# An antibody Fv against a Chryseobacterium T9SS sorting domain

The target was a T9SS type A sorting domain-containing protein from Chryseobacterium scophthalmum, possibly just one domain of it.

Target sequence: MILYNNPNNGNFSLKGNILEKETCTIKLYDMTGKFIHSQTLEKNKSQNIYLKEKLIRGTYMVQVNDSKNNNLANIKMIVKN

Starting heavy and light variable domains: VH: EVKLVESEGGLVQPGSSMKFSCTASGFTLSDYGMAWVRQVPGKGLEWVANIDEVGGSTDYLDSLKSRFIISRDNAKNILYLQMSSLKSEDTATYYCARKYGFGGFFYWGQGTTLTVSS VL: DIVMTQSQKFMSTSVGDRVSVTCKASQNINSFVAWYQQKPGQSPKALIYSASYRASGVPDRFTGSGSGTDFTLTINNVQSEDLAYFCQQYYSSKYTFGGGTKLEIK

The predicted pose of the binder on its target:
């Protein structure tokens, strides 16, 4: 599972074989574990994440779960503006 | 400073109901997922229930889901655990915990002890 | 359920020693493991997450390693307050803990 671009401005994309096979969920947290954003990634659709509000500069955690709510990935994401 | 404070525990008879509260301070409860974890004497830690940031999604240890209800009042910064049809095996110290994303519990309350005894 | 096994329930050690606490998962859980310390009369304290990352404020004498099914918490320079350690998986949303390993400090 790959997150790009990293660093980014709060807009990013995910790539991985499982994302083509089943619906997944992403959740975005800051490094304290504060919840920021959740999004369903439908199979065979855009895996781009666009946030309405700008994130402040810093490090974030992106968690990806499969359709059975098992963890697929925890990815550190760096936001620069 | 992040703090979690559970309500007073107690001694109850089998079949009774009880409700624990957990008062959060030093952070906004609605920003975090929360959980209850219990520690059974002589055994160890056992996860009880999770609740998401707004209360829309809950999950339970399978053996408990018919008897235990996790809930939250984000306006008051309070997490709850409603327990019914209590059994002797529910005797434990119950901890309120703040989740780090999907897992990991970085902040715990001091614990509150429930004893279920006939 | 995913079973987390800590095969050693008790370990004798001395202040200043290096010890390794092991945890084995009943299936592949990637690196979705946390480790906790618990002192008598206190709530658990998070030490490690994602198998090898220290939680904020945790001294570097605690290190975590492993992936898949076999995980290790290494404690350097054991201190008189180092008493019990638990692993926890969060691969599944139905979390499970190891049975714990108690250190007996001499």
């Amino acid at each position: 599972m790959i997150l790009y671009n990293n660093p980014n401005n709060g807009n990013f994309s995910l790539k991985g074989n499982i994302l083509e096979k089943e619906t997944c969920t992403i959740k975005l947290y800051d490094m304290t574990g504060k919840f920021i954003h959740s999004q369903t990634l439908e199979k065979n659709k855009s895996q781009n994440i666009y946030l309405k509000e700008k994130l402040i500069r810093g490090t974030y955690m992106v968690q990806v779960n499969d359709s059975k709510n098992n963890n697929l990935a925890n990815i550190k994401m760096i936001v620069k503006n | 400073e992040v703090k979690l404070v559970e309500s007073e525990g107690g001694l109850v008879q089998p079949g009774s109901s009880m409700k624990f509260s957990c008062t959060a301070s030093g952070f906004t409860l609605s920003d975090y997922g929360m959980a209850w974890v219990r520690q059974v004497p002589g055994k160890g830690l056992e996860w009880v229930a999770n609740i998401d940031e707004v209360g829309g999604s809950t999950d339970y240890l399978d053996s408990l889901k018919s008897r235990f209800i996790i809930s939250r009042d984000n306006a008051k910064n309070i997490l709850y655990l409603q327990m019914s049809s209590l059994k002797s095996e529910d005797t434990a110290t119950y901890y309120c915990a703040r989740k780090y994303g999907f897992g990991g519990f970085f902040y715990w309350g001091q614990g509150t002890t429930l004893t279920v005894s006939s | 359920d995913i079973v987390m096994t800590q095969s050693q329930k008790f370990m004798s050690t001395s202040v200043g020693d290096r010890v390794s606490v092991t945890c084995k998962a009943s299936q592949n859980i990637n690196s979705f493991v946390a480790w906790y310390q618990q002192k008598p009369g206190q709530s658990p304290k998070a030490l490690i997450y994602s198998a090898s990352y220290r939680a904020s404020g945790v001294p570097d004498r605690f290190t975590g390693s492993g992936s898949g099914t076999d995980f290790t918490l290494t404690i350097n320079n054991v201190q008189s307050e180092d008493l019990a350690y638990f692993c926890q998986q969060y691969y599944s949303s139905k979390y499970t803990f190891g049975g714990g390993t108690k250190l007996e400090i001499k």

Numbering runs sequentially along each chain, not by an antibody scheme. The target's site comprised a loop from Asp30 to Phe35, an asparagine loop from Asn69 to Asn71, and strand residues including Met61, Gln63, Asn65, Asn74 and Lys76.

All structures and outcomes here were computed, and experiments might show different effects on binding. Each variant was built on the running best and compared with it.

## CDR-H1 and the light-chain loops

Heavy Y32W replaced a tyrosine that hydrogen-bonded to target Thr32 and lay against Gly33 and Lys34. The variant was predicted to bind worse. Tryptophan touched the same residues without the hydrogen bond, suggesting that a larger ring could not substitute for it.

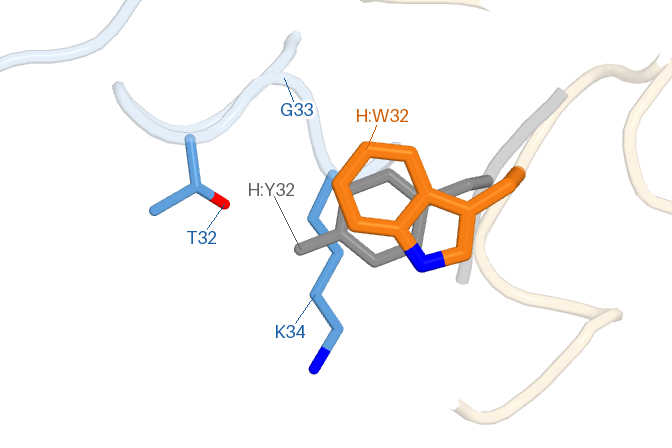
Heavy Y32W beside target Thr32, Gly33 and Lys34, with the old side chain gray, the new one orange and the target blue. Only one of the repeated predictions is pictured each time, with dashes for its possible hydrogen bonds; the text counts only contacts that most of the models share.

Light F32N and Y90T came together. Phe32 had covered target Asn71 through Asn74, and Tyr90 had used its backbone to bond to Asn71. Predicted affinity rose, and the pair became the running best. Asn32 hydrogen-bonded to Asn74 and the Asn71 backbone, while Thr90 only grazed Asn71. An amide plausibly suited this polar patch, though neither replacement was tested alone.

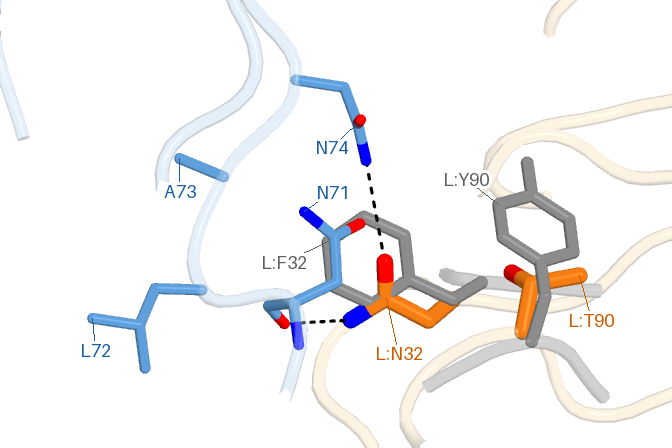
Light F32N and Y90T with target Asn71, Leu72, Ala73 and Asn74.

Heavy Y32W was retried on this background, where the tyrosine still bonded to target Thr32 and touched Gly33 and Lys34. Predicted affinity fell. The hydrogen bond vanished again, as did heavy Arg98's bond to the Thr32 backbone, so the indole may have disturbed its neighbors.

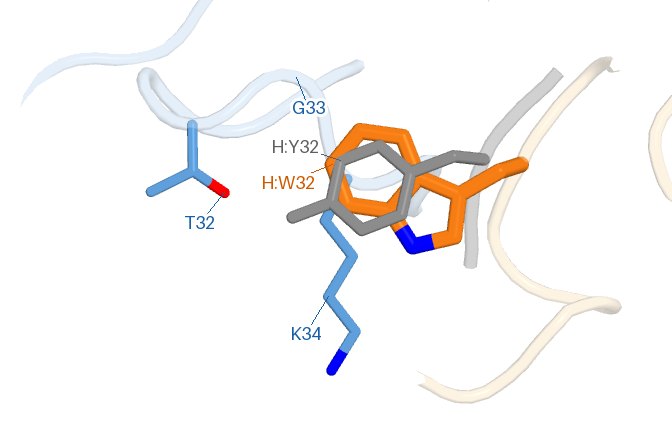
Heavy Y32W with target Thr32, Gly33 and Lys34.

Heavy Y32I changed that same tyrosine, while light N32Y removed the amide bonded to target Asn71 and Asn74. This was a far poorer predicted binder. Isoleucine scarcely reached the target, and heavy Asp31 lost its salt bridge to Lys34. The new light tyrosine covered Asn71 through Asn74 and bonded to the Asn74 backbone. Either replacement could have contributed, since each removed established polar contacts.

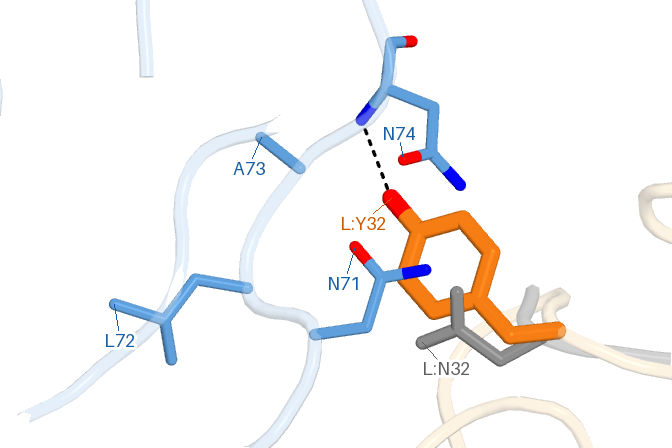
Light N32Y with target Asn71, Leu72, Ala73 and Asn74.

Light Y53W enlarged a CDR-L2 residue that by then only brushed target Lys76. The variant was predicted to bind better and was carried forward. Tryptophan spread across Met61, Asn74 and Lys76, and heavy Tyr100 regained contact with Met61. The broader ring probably covered nonpolar surface that tyrosine had left exposed.

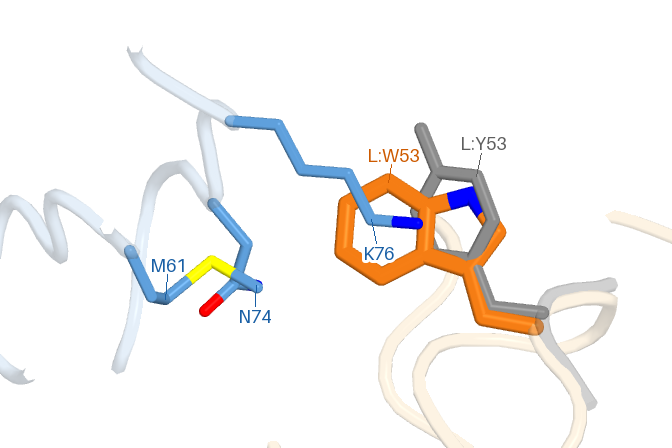
Light Y53W with target Met61, Asn74 and Lys76.

## Heavy-chain contacts with the target's loops

Heavy D31W replaced an aspartate that formed a salt bridge with target Lys34 and a backbone hydrogen bond with Phe35. Predicted affinity was about the same, so the running best stood. Tryptophan kept the backbone bond and rested against Lys34, suggesting that the charge was dispensable.

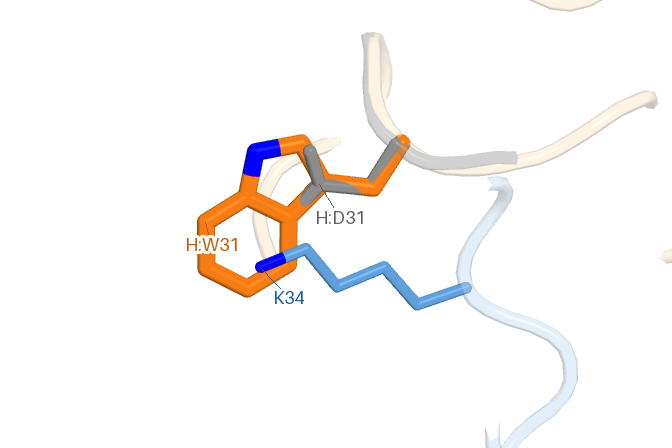
Heavy D31W with target Lys34.

Heavy F102N accompanied light Y49D. Phe102, in CDR-H3, had touched target Asn65 and Asn69 through Asn71, its backbone bonding to Gln63. Framework Tyr49 had skimmed Met31, Met61 and Lys76. Predicted binding hardly changed, and the pair was not kept. Asn102 retained the Gln63 bond and added bonds to Asn65 and Asn71, while Asp49 made no lasting contact. Polar bonds may have offset the lost ring contacts.

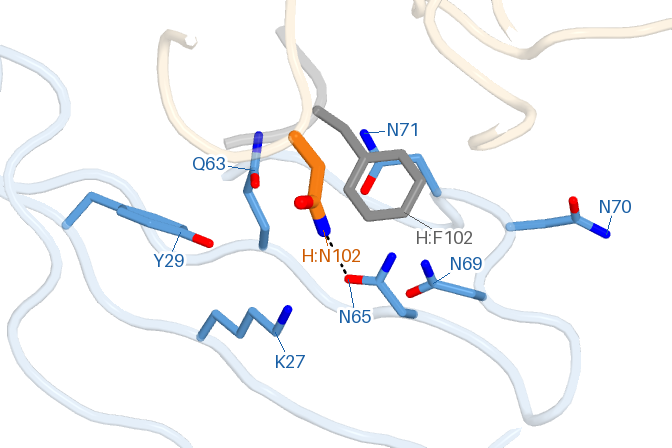
Heavy F102N with target Gln63, Asn65 and Asn69 through Asn71.

Heavy Y100S removed a CDR-H3 ring lying against target Met31, Thr32, Gly33 and Met61. Predicted affinity decreased. Serine only grazed Gly33, and heavy Phe102 lost its bond to Gln63. The ring probably both covered the methionines and steadied its own loop.

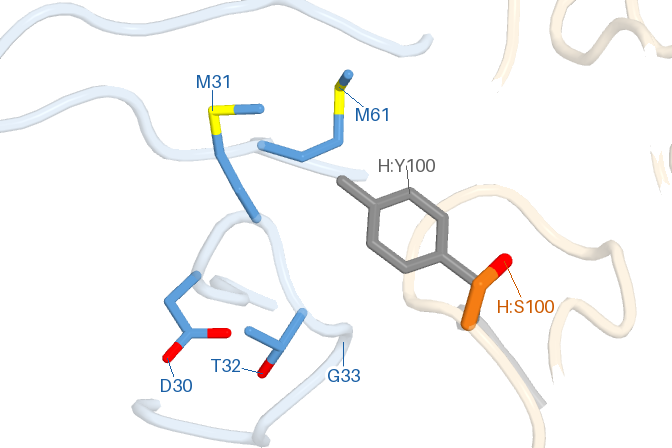
Heavy Y100S with target Asp30 through Gly33 and Met61.

Heavy D31N and K99N neutralized the salt-bridge partner of target Lys34 and a lysine that just reached Gly33. The result was a poorer predicted binder. Asn31 kept the backbone bond but not the salt bridge, Asn99 remained peripheral, and heavy Tyr100 and Phe102 lost some contacts. Since D31W had been tolerated, a shift in CDR-H3 seemed likelier than the missing salt bridge alone.

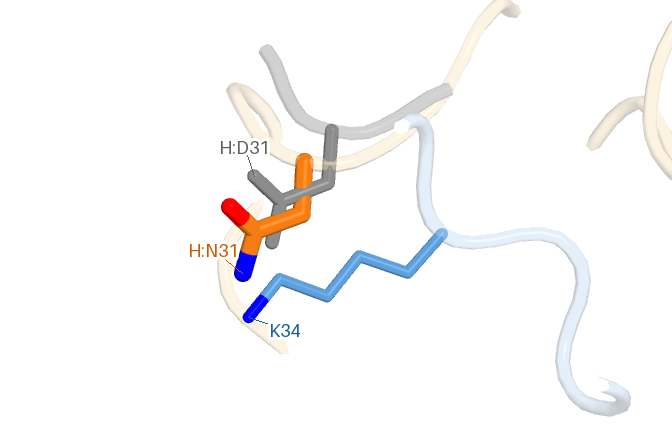
Heavy D31N with target Lys34.

Heavy F102Q and F106N changed the ring facing target Gln63, Asn65 and the asparagine loop, and another with no persistent target contact. Predicted affinity increased, making this the running best. Gln102 kept the Gln63 bond and hydrogen-bonded to Asn65 and the Asn69 backbone. Asn106 bonded to the Thr32 backbone. Amides can both donate and accept hydrogen bonds, which likely suited these surfaces, but their separate contributions remained unknown.

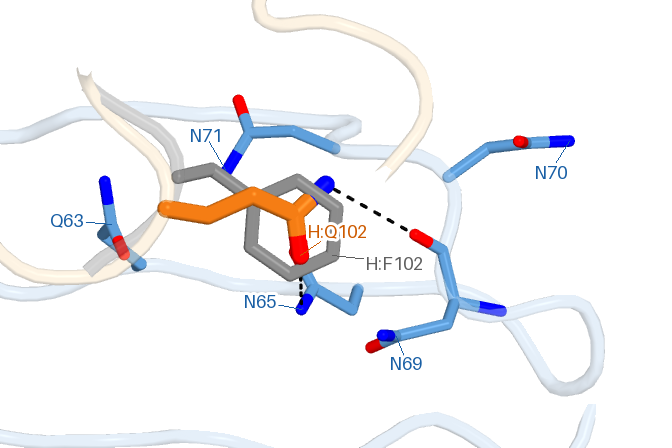
Heavy F102Q with target Gln63, Asn65 and Asn69 through Asn71.

## CDR-L3, CDR-H3 and their neighbors

Heavy D31N returned with light S93R, altering the partner of target Lys34 and a serine hydrogen-bonded to Asn69. Predicted affinity held level, and the running best stayed. Asn31 lost the salt bridge, while Arg93 leaned on Asn69 near the like-charged Lys27. Neither original side-chain bond appeared essential.

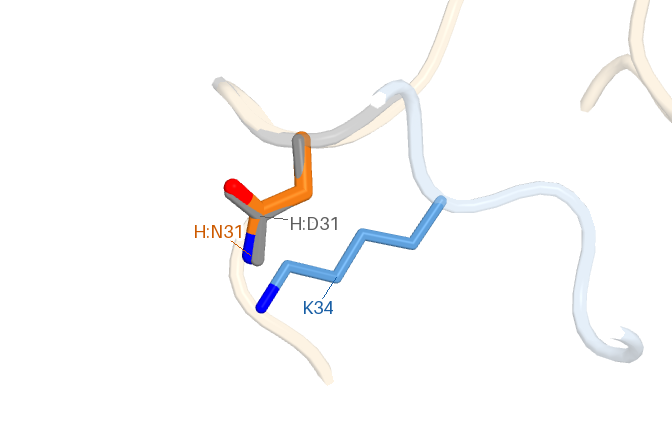
Heavy D31N with target Lys34.

Heavy Y100F and light S93D changed the ring over target Met31 through Gly33 and Met61, and the serine bonded to Asn69. The variant was predicted to bind about as well and was set aside. Phenylalanine preserved the ring's contacts and aspartate the hydrogen bond, so the tyrosine hydroxyl seemed unnecessary.

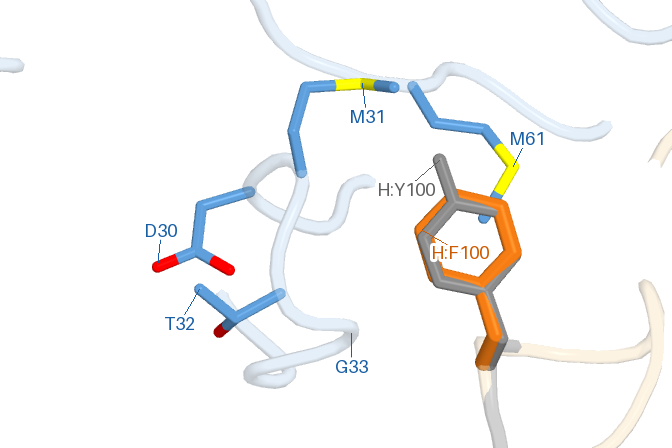
Heavy Y100F with target Asp30 through Gly33 and Met61.

Light Y91Q replaced a tyrosine that touched target Asn70 and Asn71 and paired with Asn71 backbone to backbone. Predicted affinity was essentially unchanged. Glutamine lost the ring contacts but kept the backbone bond, which may have mattered more. Tyr91 stayed.

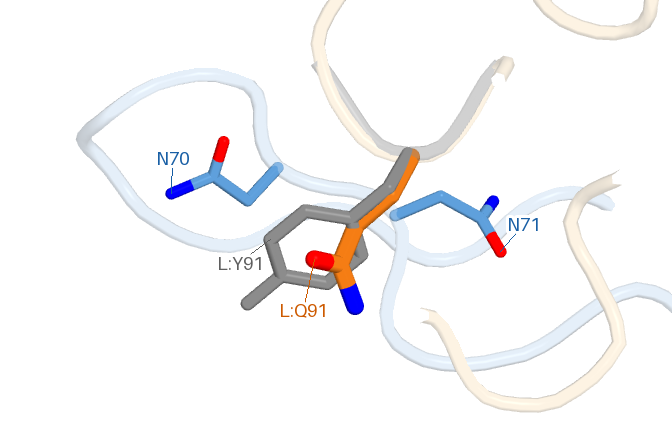
Light Y91Q with target Asn70 and Asn71.

Heavy Y100I put a branched side chain where the ring met target Met31 through Gly33 and Met61. It was a comparable predicted binder and was not adopted. Isoleucine touched only Thr32 and Gly33, suggesting that nonpolar bulk sufficed even without reaching the methionines.

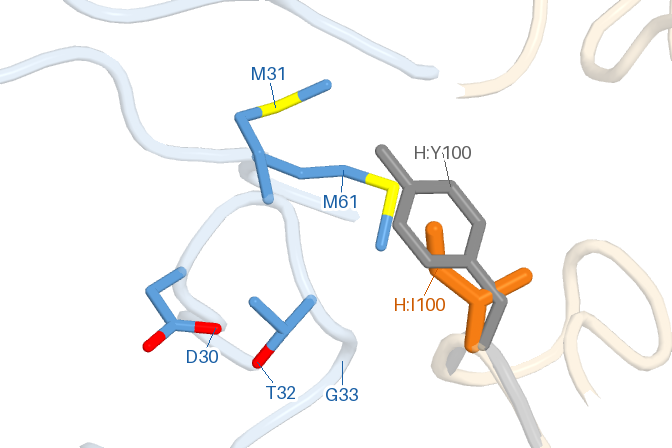
Heavy Y100I with target Asp30 through Gly33 and Met61.

Heavy K99S and Y100F altered the lysine grazing target Gly33 and that same ring. Predicted binding stayed similar, leaving the running best in place. Serine remained marginal and phenylalanine kept the ring's contacts, so the charge at heavy position 99 did not appear necessary.

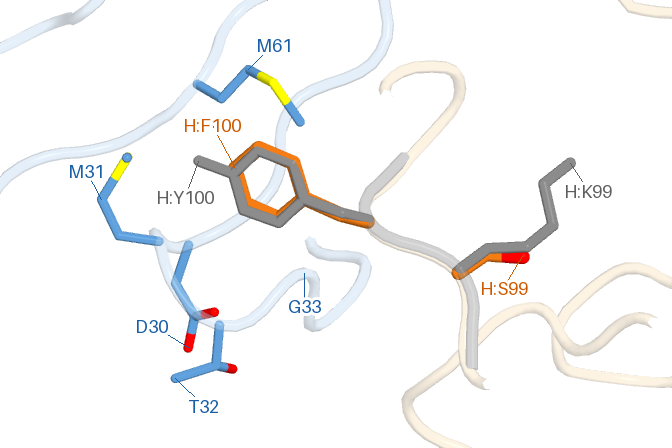
Heavy K99S and Y100F with target Asp30 through Gly33 and Met61.

Heavy Y100N, again replacing the ring over the target's Met31 loop and Met61, came with light S92V, whose serine hardly reached Asn70. Predicted affinity fell sharply. Both new residues made only glancing contact, and heavy Gln102 lost its bonds to Gln63, Asn65 and Asn69. The resemblance to Y100S pointed to a small polar residue unsettling CDR-H3, though valine could not be excluded.

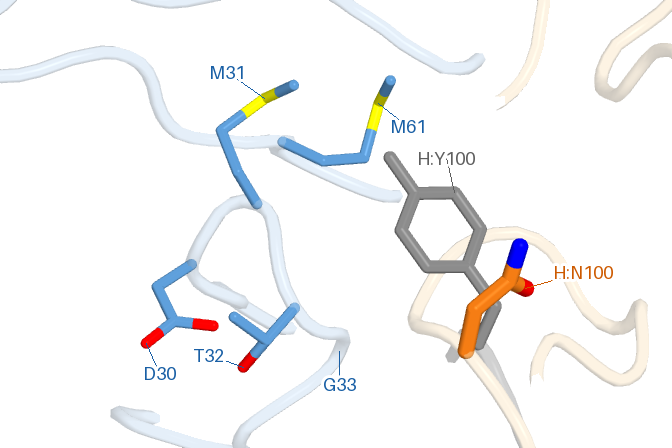
Heavy Y100N with target Asp30 through Gly33 and Met61.

Heavy R98S and light S50T replaced an arginine bonded to the target Thr32 backbone and a serine just short of firm contact with Asn74. Predicted affinity barely moved, and neither was kept. Ser98 lost touch with the target, while Thr50 settled against Asn74. The effects may have been small or may have cancelled.

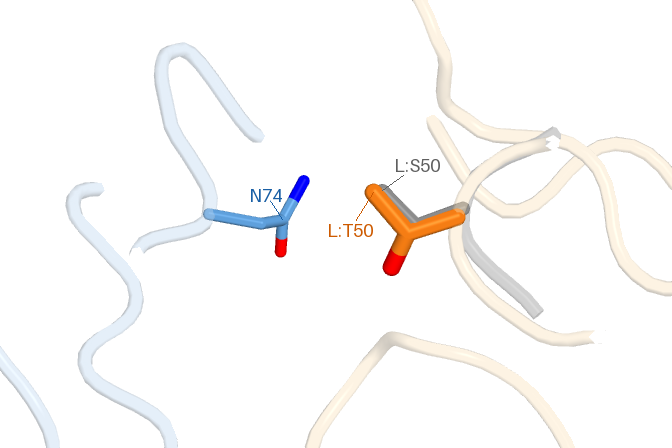
Light S50T with target Asn74.

Light Y91R changed the tyrosine beside target Asn70 and Asn71. The variant was predicted to bind about equally well and was not retained. Arginine kept the backbone pairing and added a bond to the Asn71 backbone, but light Asn32 lost its bonds to Asn71, perhaps an even trade.

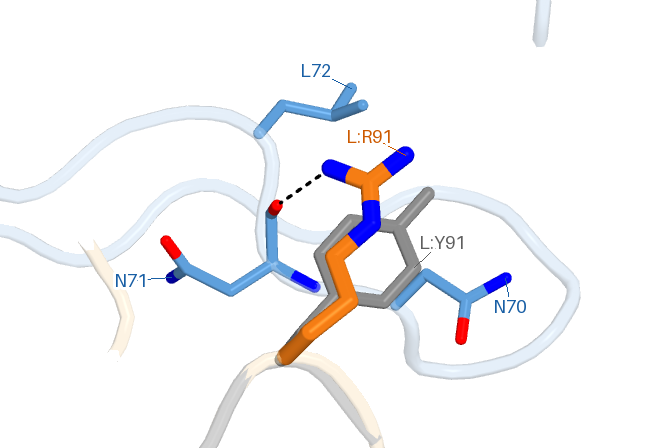
Light Y91R with target Asn70, Asn71 and Leu72.

## The whole interface

The best design carried heavy F102Q and F106N with light F32N, Y53W and Y90T. It was predicted to bind far better than the start, with a confidently modelled interface.

Final sequences: VH: EVKLVESEGGLVQPGSSMKFSCTASGFTLSDYGMAWVRQVPGKGLEWVANIDEVGGSTDYLDSLKSRFIISRDNAKNILYLQMSSLKSEDTATYYCARKYGQGGFNYWGQGTTLTVSS VL: DIVMTQSQKFMSTSVGDRVSVTCKASQNINSNVAWYQQKPGQSPKALIYSASWRASGVPDRFTGSGSGTDFTLTINNVQSEDLAYFCQQTYSSKYTFGGGTKLEIK

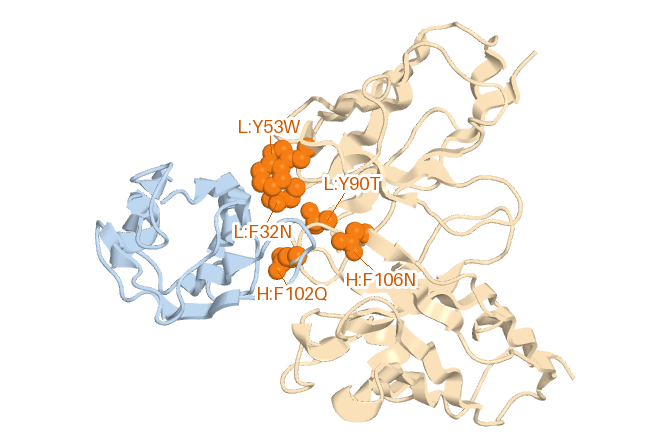
The final complex, with the target pale blue, the binder pale orange and side chains that differ from the start as orange spheres.

The predictions favored amides against the target's polar surfaces: light Asn32 at Asn71 and Asn74, heavy Gln102 at Asn65 and Asn69, and heavy Asn106 at Thr32. Each arrived in a pair, so none earned individual credit. They also favored tryptophan at light 53 over target Met61 and Lys76, tyrosine at heavy 32 bonding to Thr32, and a bulky nonpolar residue at heavy 100 against Thr32 and Gly33.

Heavy 31 and light 91 tolerated varied side chains while keeping their backbone bonds, and light 93 also appeared permissive. The predictions argued against small polar residues at heavy 100, tryptophan at heavy 32, and the combinations of heavy Y32I with light N32Y and heavy D31N with K99N.